# A minibinder on the helices of ketosteroid isomerase

The surface covered by this 94-residue minibinder is a patch of helices and adjoining loops on a ketosteroid isomerase from Chitinophagaceae. It mixes nonpolar side chains with acidic and polar ones, and the binder faces it with three strands.

Target sequence: MENATKKTVESFLNALLNGDMETVAGLIHPDVKWTQPGNNRFSGIRNSAAEVFEMSAGWQAVSEGTFRLTGFSPIGVNGDEVACILHFKATSPGDGLDIDNIDVYSVRDNKIASAKIFSLDQQAEDSFWGN

Starting binder sequence: DEEYDNEVKSQVKRRVRERYDDDDVYYTPFVVIYPDDDDDDLYVYFGVYIDRRDDDGRVRRLLAEAVVRMPKISPDEFADEVYDRIDRMIRRHR

Predicted structure:
């Protein structure tokens, strides 16, 4: 039987993969705790969906609209948490970005309640996003 | 407030449809409003898709998105402010 937690995360990531930001917004808890890694302009903790979407708009501003999720795979489920590997690409500015992250999402009320992001190439991310 | 949110969303959608009526290219707005806990302001996440029909069916692309903080005013006035921003997004594309 499919885990409802995993289904929520897969729906969220599929919507993000397709650029369906209205559906993405509906699957994020308004009080989400979202933690970006590293030492760049987007690093740190955000405590609301509004702050997450400010970051999303910032990603598009820095990347000239080219930053996108290009794929994902769930790795494992533990209770209300799902670990996934995510593939991201941007073709601008400069040489762009082509990296993988591991994200751990928790689910509450069939929405993403928290996200903790681990970069598999933190130096590339920090350099690309800048300060 | 669901009634407030639906009224704003409905007005923005209607005005975009009325302004940009084309057979092959559609602009589809979205509006998500985050009511604040103790603040008189709202955060609004909004944007617009561009949809094109071709021989292979509909192709959709996110044209632009943004978040702004705005005072909670009447739904008519709020919708005007959001529509003006979406209209600018479309005009900069064209």
């Amino acid at each position: 039987m499919e885990n409802a937690t995993k289904k929520t995360v897969e729906s969220f990531l599929n919507a993000l993969l397709n650029g369906d930001m209205e559906t993405v917004a509906g699957l994020i808890h308004p009080d989400v705790k979202w933690t970006q890694p590293g030492n760049n302009r987007f690093s740190g903790i955000r405590n609301s969906a509004a702050e997450v979407f400010e970051m999303s708009a910032g990603w598009q501003a820095v990347s000239e609209g080219t930053f996108r999720l290009t794929g994902f795979s769930p790795i494992g489920v533990n209770g209300d948490e799902v670990a996934c590997i995510l593939h991201f690409k941007a073709t601008s500015p400069g040489d762009g970005l082509d990296i993988d992250n591991i994200d751990v999402y928790s689910v509450r009320d069939n929405k993403i309640a928290s996200a903790k992001i681990f970069s598999l190439d933190q130096q590339a991310e920090d350099s690309f996003w800048g300060n | 407030d669901e009634e407030y949110d639906n009224e704003v969303k409905s007005q923005v959608k209607r005005r975009v449809r009325e302004r940009y009526d084309d057979d092959d290219v559609y602009y589809t707005p979205f509006v998500v409003i985050y009511p604040d806990d103790d603040d008189d302001d709202l955060y609004v996440y909004f944007g617009v898709y561009i949809d094109r029909r071709d021989d292979d069916g509909r192709v959709r692309r996110l044209l632009a998105e943004a978040v702004v903080r705005m005072p909670k005013i009447s739904p008519d006035e709020f919708a005007d402010e959001v529509y003006d921003r979406i209209d600018r997004m479309i005009r900069r594309h064209r």

All structures and binding effects here come from computation and are not experimental results. Each variant makes one binder mutation in the reference, the best design so far, and is compared with it.

## The strands over the target's helices

What does F30P do in the binder's first strand?

Prediction: The modelled interaction gets much weaker. In the reference, F30 rests against the target's M21 and E22, whereas the variant has no reliable binding pose. Proline removes the aromatic ring and a backbone NH, so both packing and strand geometry may suffer.

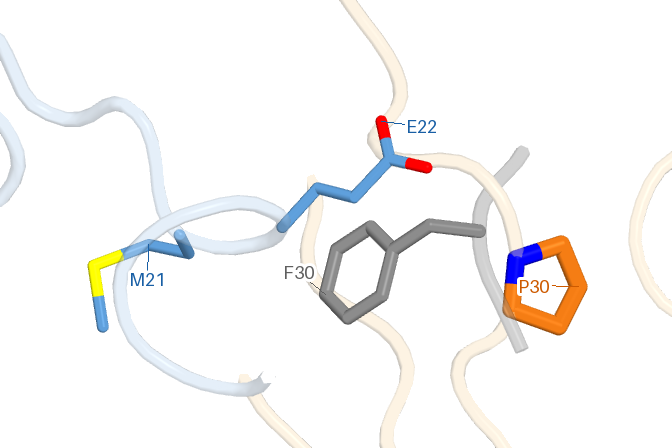
F30P beside target M21 and E22, with the old side chain gray, the new one orange and target residues blue. Throughout, dashed lines are the polar contacts of just the one model drawn; the discussion ignores those that don't recur across predictions.

How does Y34F fare farther along that strand?

Prediction: The modelled interface deteriorates. Y34 touches the target's A49, but with phenylalanine the model cannot place the binder confidently. Only a hydroxyl is removed, and it has no identified hydrogen bond to the target, so the contacts leave this loss unexplained.

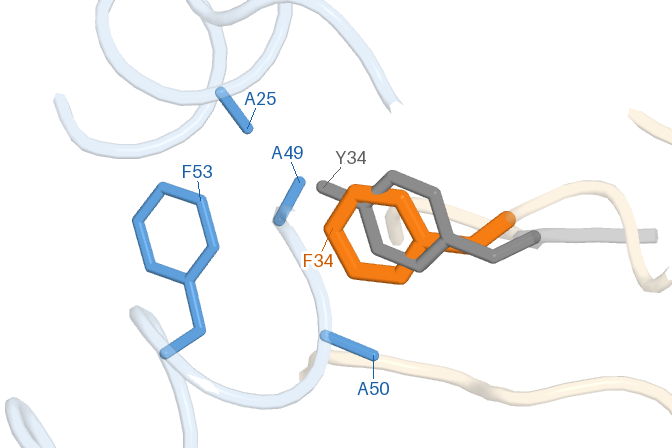
Y34F with target A25, A49, A50 and F53.

What happens with E65Y in the third strand?

Prediction: This mutation is predicted to destabilize the complex severely. Binder E65 hydrogen-bonds to the target's S56, and the tyrosine variant finds no dependable pose. A bulky, rigid ring may fit poorly against this helix.

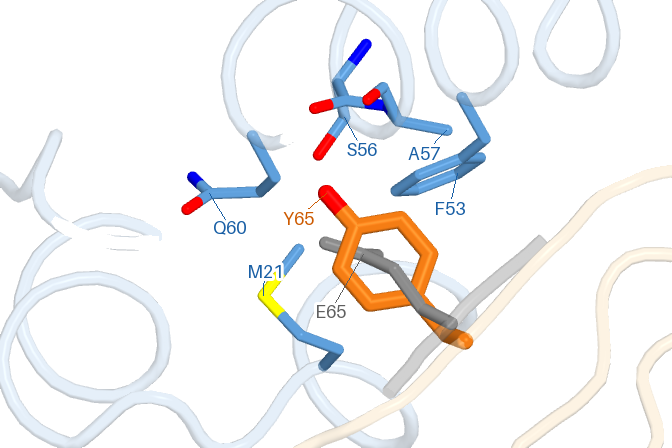
E65Y laid onto the earlier design's pose, with target M21, F53, S56, A57 and Q60.

What is the effect of Y45N in the second strand?

Prediction: The modelled interaction weakens sharply. Y45 lies across the target's M21, A25 and F53, and its replacement leaves the docking uncertain. Small, polar asparagine probably cannot cover this nonpolar patch.

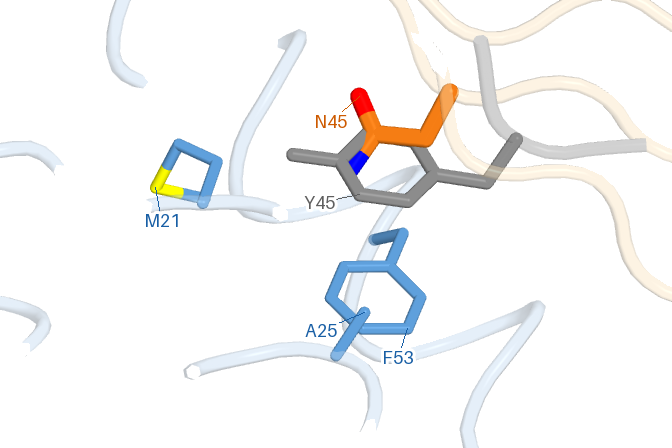
Y45N with target M21, A25 and F53.

Back in the third strand, what does E65M do?

Prediction: The modelled interface improves, and this variant becomes the reference. Glutamate's hydrogen bond to target S56 gives way to methionine packing against S56, A57 and Q60. A flexible, uncharged chain plausibly settles onto the helix more easily than a carboxylate or a tyrosine ring.

Other contacts shift too. Binder K13 gains a salt bridge to target E22, V32 reaches the same glutamate, and Y34 trades target A49 for F53. Binder Y49 loses hydrogen bonds to target D20 and the M21 backbone.

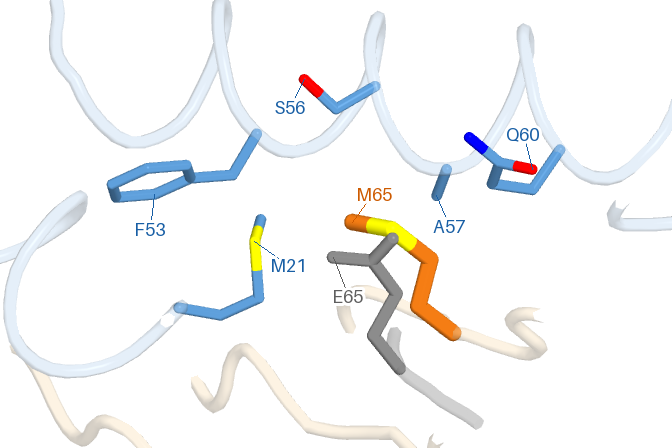
E65M with target M21, F53, S56, A57 and Q60.

## Around the target's G19, M21 and E22

With E65M in place, how does F30M fare?

Prediction: The modelled interaction becomes far weaker. F30's packing on target M21 and E22 is replaced by an uncertain pose. Methionine is nonpolar and compatible with a strand, which suggests that the ring's flat shape matters here.

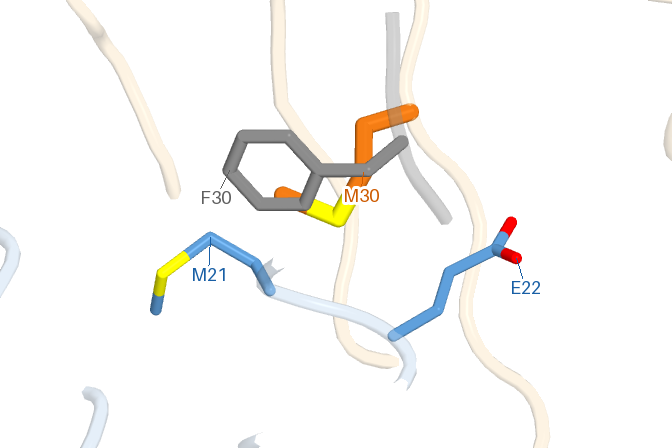
F30M with target M21 and E22.

And what about F30S?

Prediction: Serine is predicted to destabilize the complex greatly. It offers little surface to target M21 and E22, and again no trustworthy pose emerges. The three substitutions differ in chemistry but all remove the ring, the likeliest common cause.

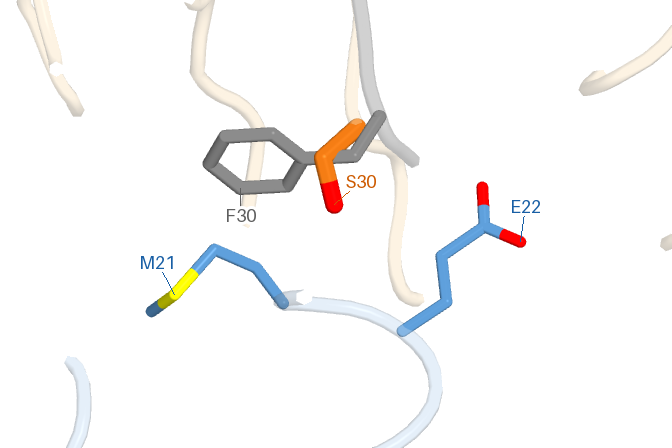
F30S laid onto the earlier design's pose, with target M21 and E22.

What does Y49N do in the second strand?

Prediction: The modelled interaction gets much stronger, and the reference now carries both E65M and Y49N. Y49 was lying against target G19 and M21. Asparagine keeps the G19 contact and adds a hydrogen bond to its backbone. Glycine leaves the main chain accessible, which probably suits a short amide.

Meanwhile, binder L63 moves its packing from target Q60 to M21, and Y45 leaves M21 and hydrogen-bonds to S56. Target A50 now meets binder Y34 instead of Y43. This rearrangement may contribute to the gain.

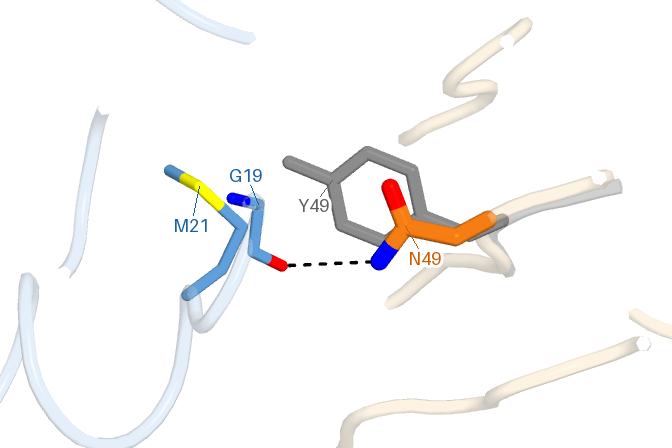
Y49N with target G19 and M21.

## The helix bearing the target's F53 and S56

How does the new reference respond to Y45F?

Prediction: The modelled interaction is essentially unchanged, so the reference keeps Y45. Phenylalanine gives up the hydrogen bond to target S56, retains A25 and F53, and picks up M21. Set beside Y45N, this suggests that the ring matters more than the hydroxyl.

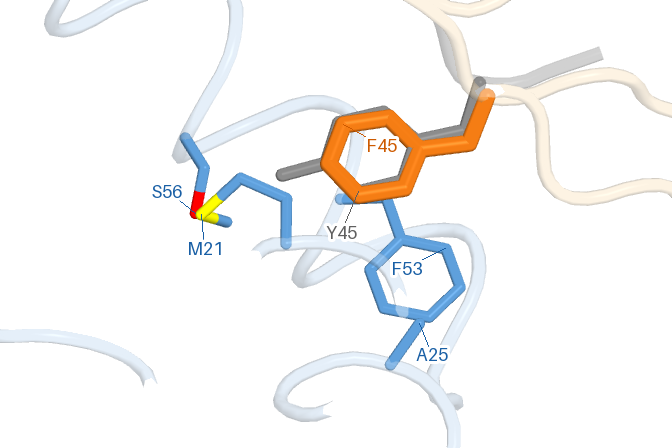
Y45F with target M21, A25, F53 and S56.

What follows from M65P?

Prediction: The modelled interface deteriorates badly. M65 by now spans target M21, S56, A57 and Q60, while proline reaches only the last two. Binder Y45 also loses target A25, and L63 loses its backbone hydrogen bond to Q60. Proline's short reach and constrained backbone probably both contribute.

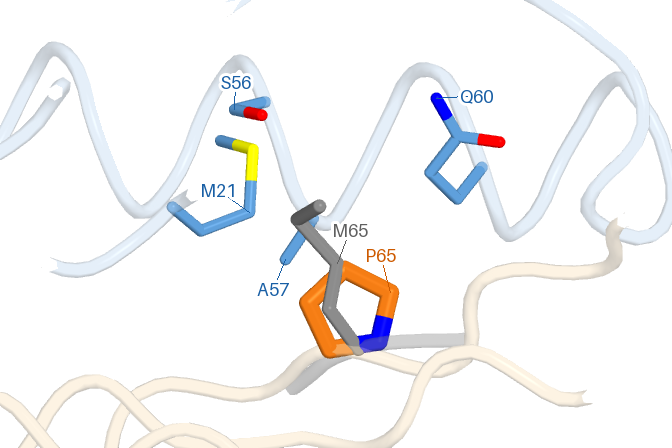
M65P with target M21, S56, A57 and Q60.

What does Y34F do in this reference?

Prediction: The modelled interface holds about steady, and the mutation is not carried forward. Either ring sits against target A50 and F53. Elsewhere, binder H93 touches target E64 and Y45 loses its bond to S56. The same mutation was unfavorable in the starting design, where Y34 met A49, so its effect seems to depend on the surrounding interface.

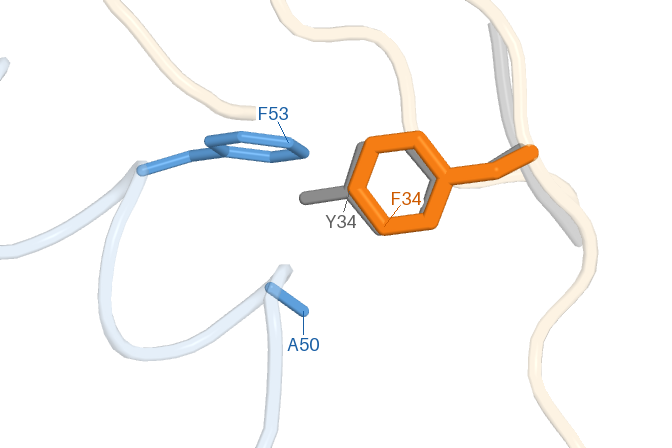
Y34F with target A50 and F53.

## The target's loops and the binder's periphery

What is the result of L62R in the third strand?

Prediction: The modelled interaction gets weaker. Leucine contacts target T66; arginine keeps that contact and adds packing on G65 and a hydrogen bond to the E64 backbone. However, binder Y34 loses target A50, Y45 loses its bond to S56, and L63 swaps its backbone bond to Q60 for packing. The local gains may come at the expense of the wider fit.

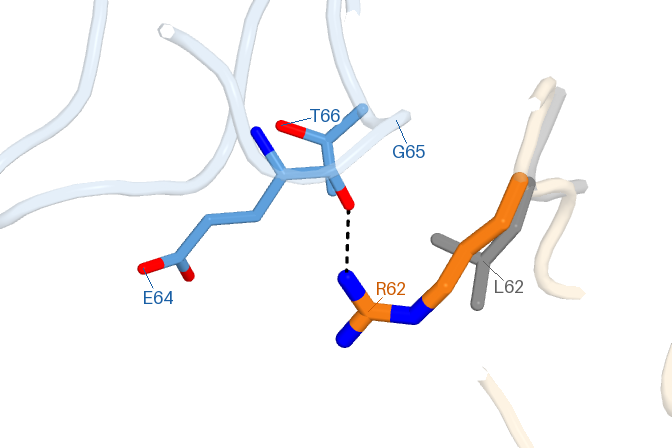
L62R with target E64, G65 and T66.

Next door, how does R61Q fare?

Prediction: Glutamine is predicted to destabilize the complex substantially. R61 lies against target N18 and hydrogen-bonds to its backbone, whereas Q61 only grazes target G65. Binder K9 gains a salt bridge to target E22, but V31 loses its backbone bond to E22 and L62 leaves T66. Arginine's length and hydrogen-bond donors probably help anchor this end of the strand.

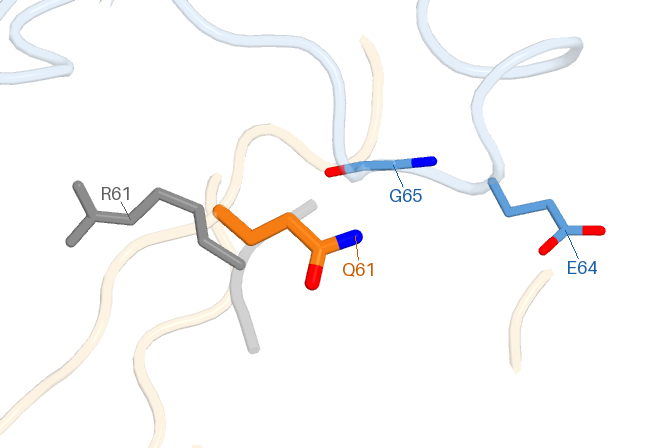
R61Q with the old binder laid onto the new pose, showing target E64 and G65.

What does L63Q change?

Prediction: The modelled interaction stays about as strong, and the reference stands. L63 touches target M21, and its backbone hydrogen-bonds to Q60 and to the G65 main chain. Glutamine keeps the G65 bond and leaves M21, instead packing against Q60 and hydrogen-bonding to it and to the G19 backbone.

At target E22, binder K9 gains a salt bridge while F30 and V31 lose their contacts. Binder Y45 trades its S56 bond for M21 packing. These exchanges appear to balance.

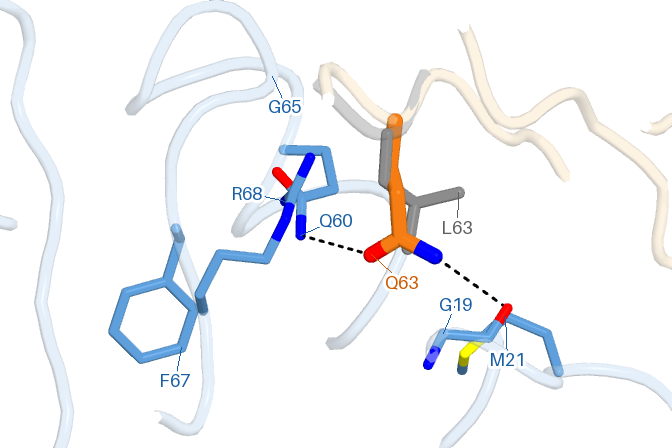
L63Q with target G19, M21, Q60, G65, F67 and R68.

What about Y26I in the first strand?

Prediction: The modelled interface is about the same, so Y26 stays. Neither side chain makes lasting contact with the target, which probably explains the indifference.

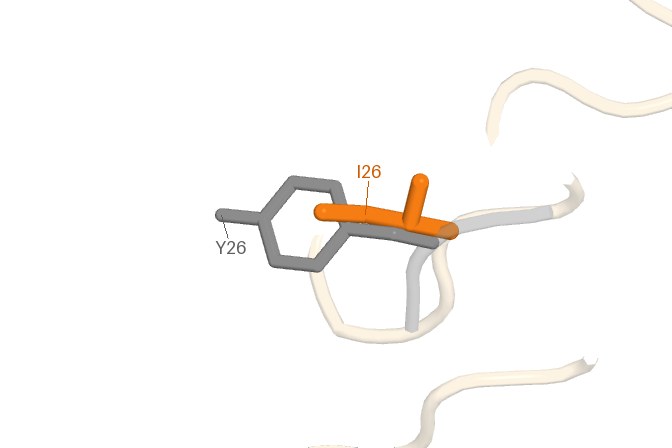
Y26I, with no target residue close enough to draw.

How does L63M compare?

Prediction: The predicted stability of the complex hardly changes, and the reference keeps L63. Methionine retains target M21 and the G65 main-chain bond, and it packs against G19 and Q60, though the backbone bond to Q60 goes. Binder K9 pairs with target E22, while F30 and V31 lose E22 and L62 loses T66. Leucine, glutamine and methionine all preserve the G65 bond, which may explain this position's tolerance.

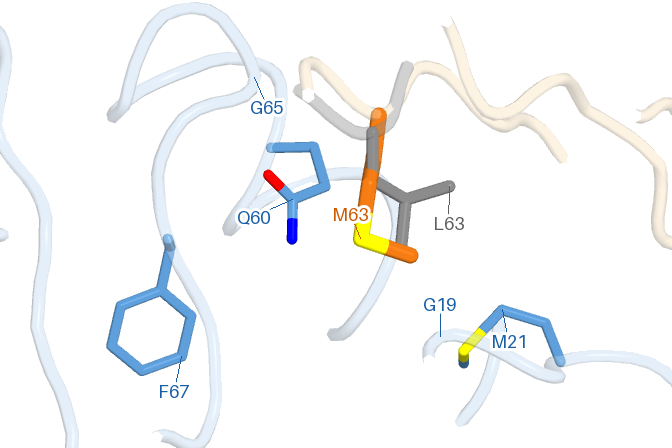
L63M with target G19, M21, Q60, G65 and F67.

## What this target wants from a binder

The best design overall carries E65M and Y49N. Its modelled interaction is much stronger than the starting design's, and its interface is predicted with confidence.

Final binder sequence: DEEYDNEVKSQVKRRVRERYDDDDVYYTPFVVIYPDDDDDDLYVYFGVNIDRRDDDGRVRRLLAMAVVRMPKISPDEFADEVYDRIDRMIRRHR

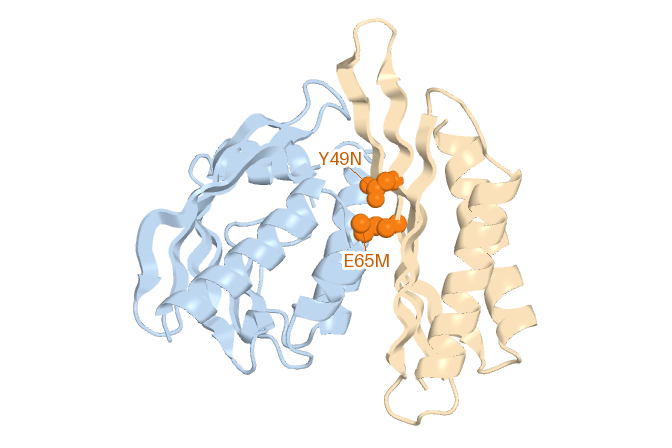
The final complex, with the target pale blue, the binder pale orange and the side chains that differ from the start as orange spheres.

The predictions favor aromatic rings over the target's nonpolar surface: binder F30 against M21 and E22, and tyrosine or phenylalanine at binder position 45 against A25 and F53. Either ring also serves at position 34 once E65M and Y49N are present. At binder position 65, they favor flexible, nonpolar methionine, spanning target M21, S56, A57 and Q60.

At the edges, they favor hydrogen bonds to the target's main chain, from a short amide at binder position 49 to G19 and from arginine at 61 to N18. Binder position 63 accepts several side chains while its backbone pairs with target G65, and leucine is preferred to arginine at 62. Binder K13, V31, V32 and V67 also contact the target, but their preferences are untested.

The predictions argue against removing the ring at binder position 30 or 45, putting proline or tyrosine at 65, and shortening R61 to glutamine. They also caution against adding local contacts that cost packing and hydrogen bonds elsewhere.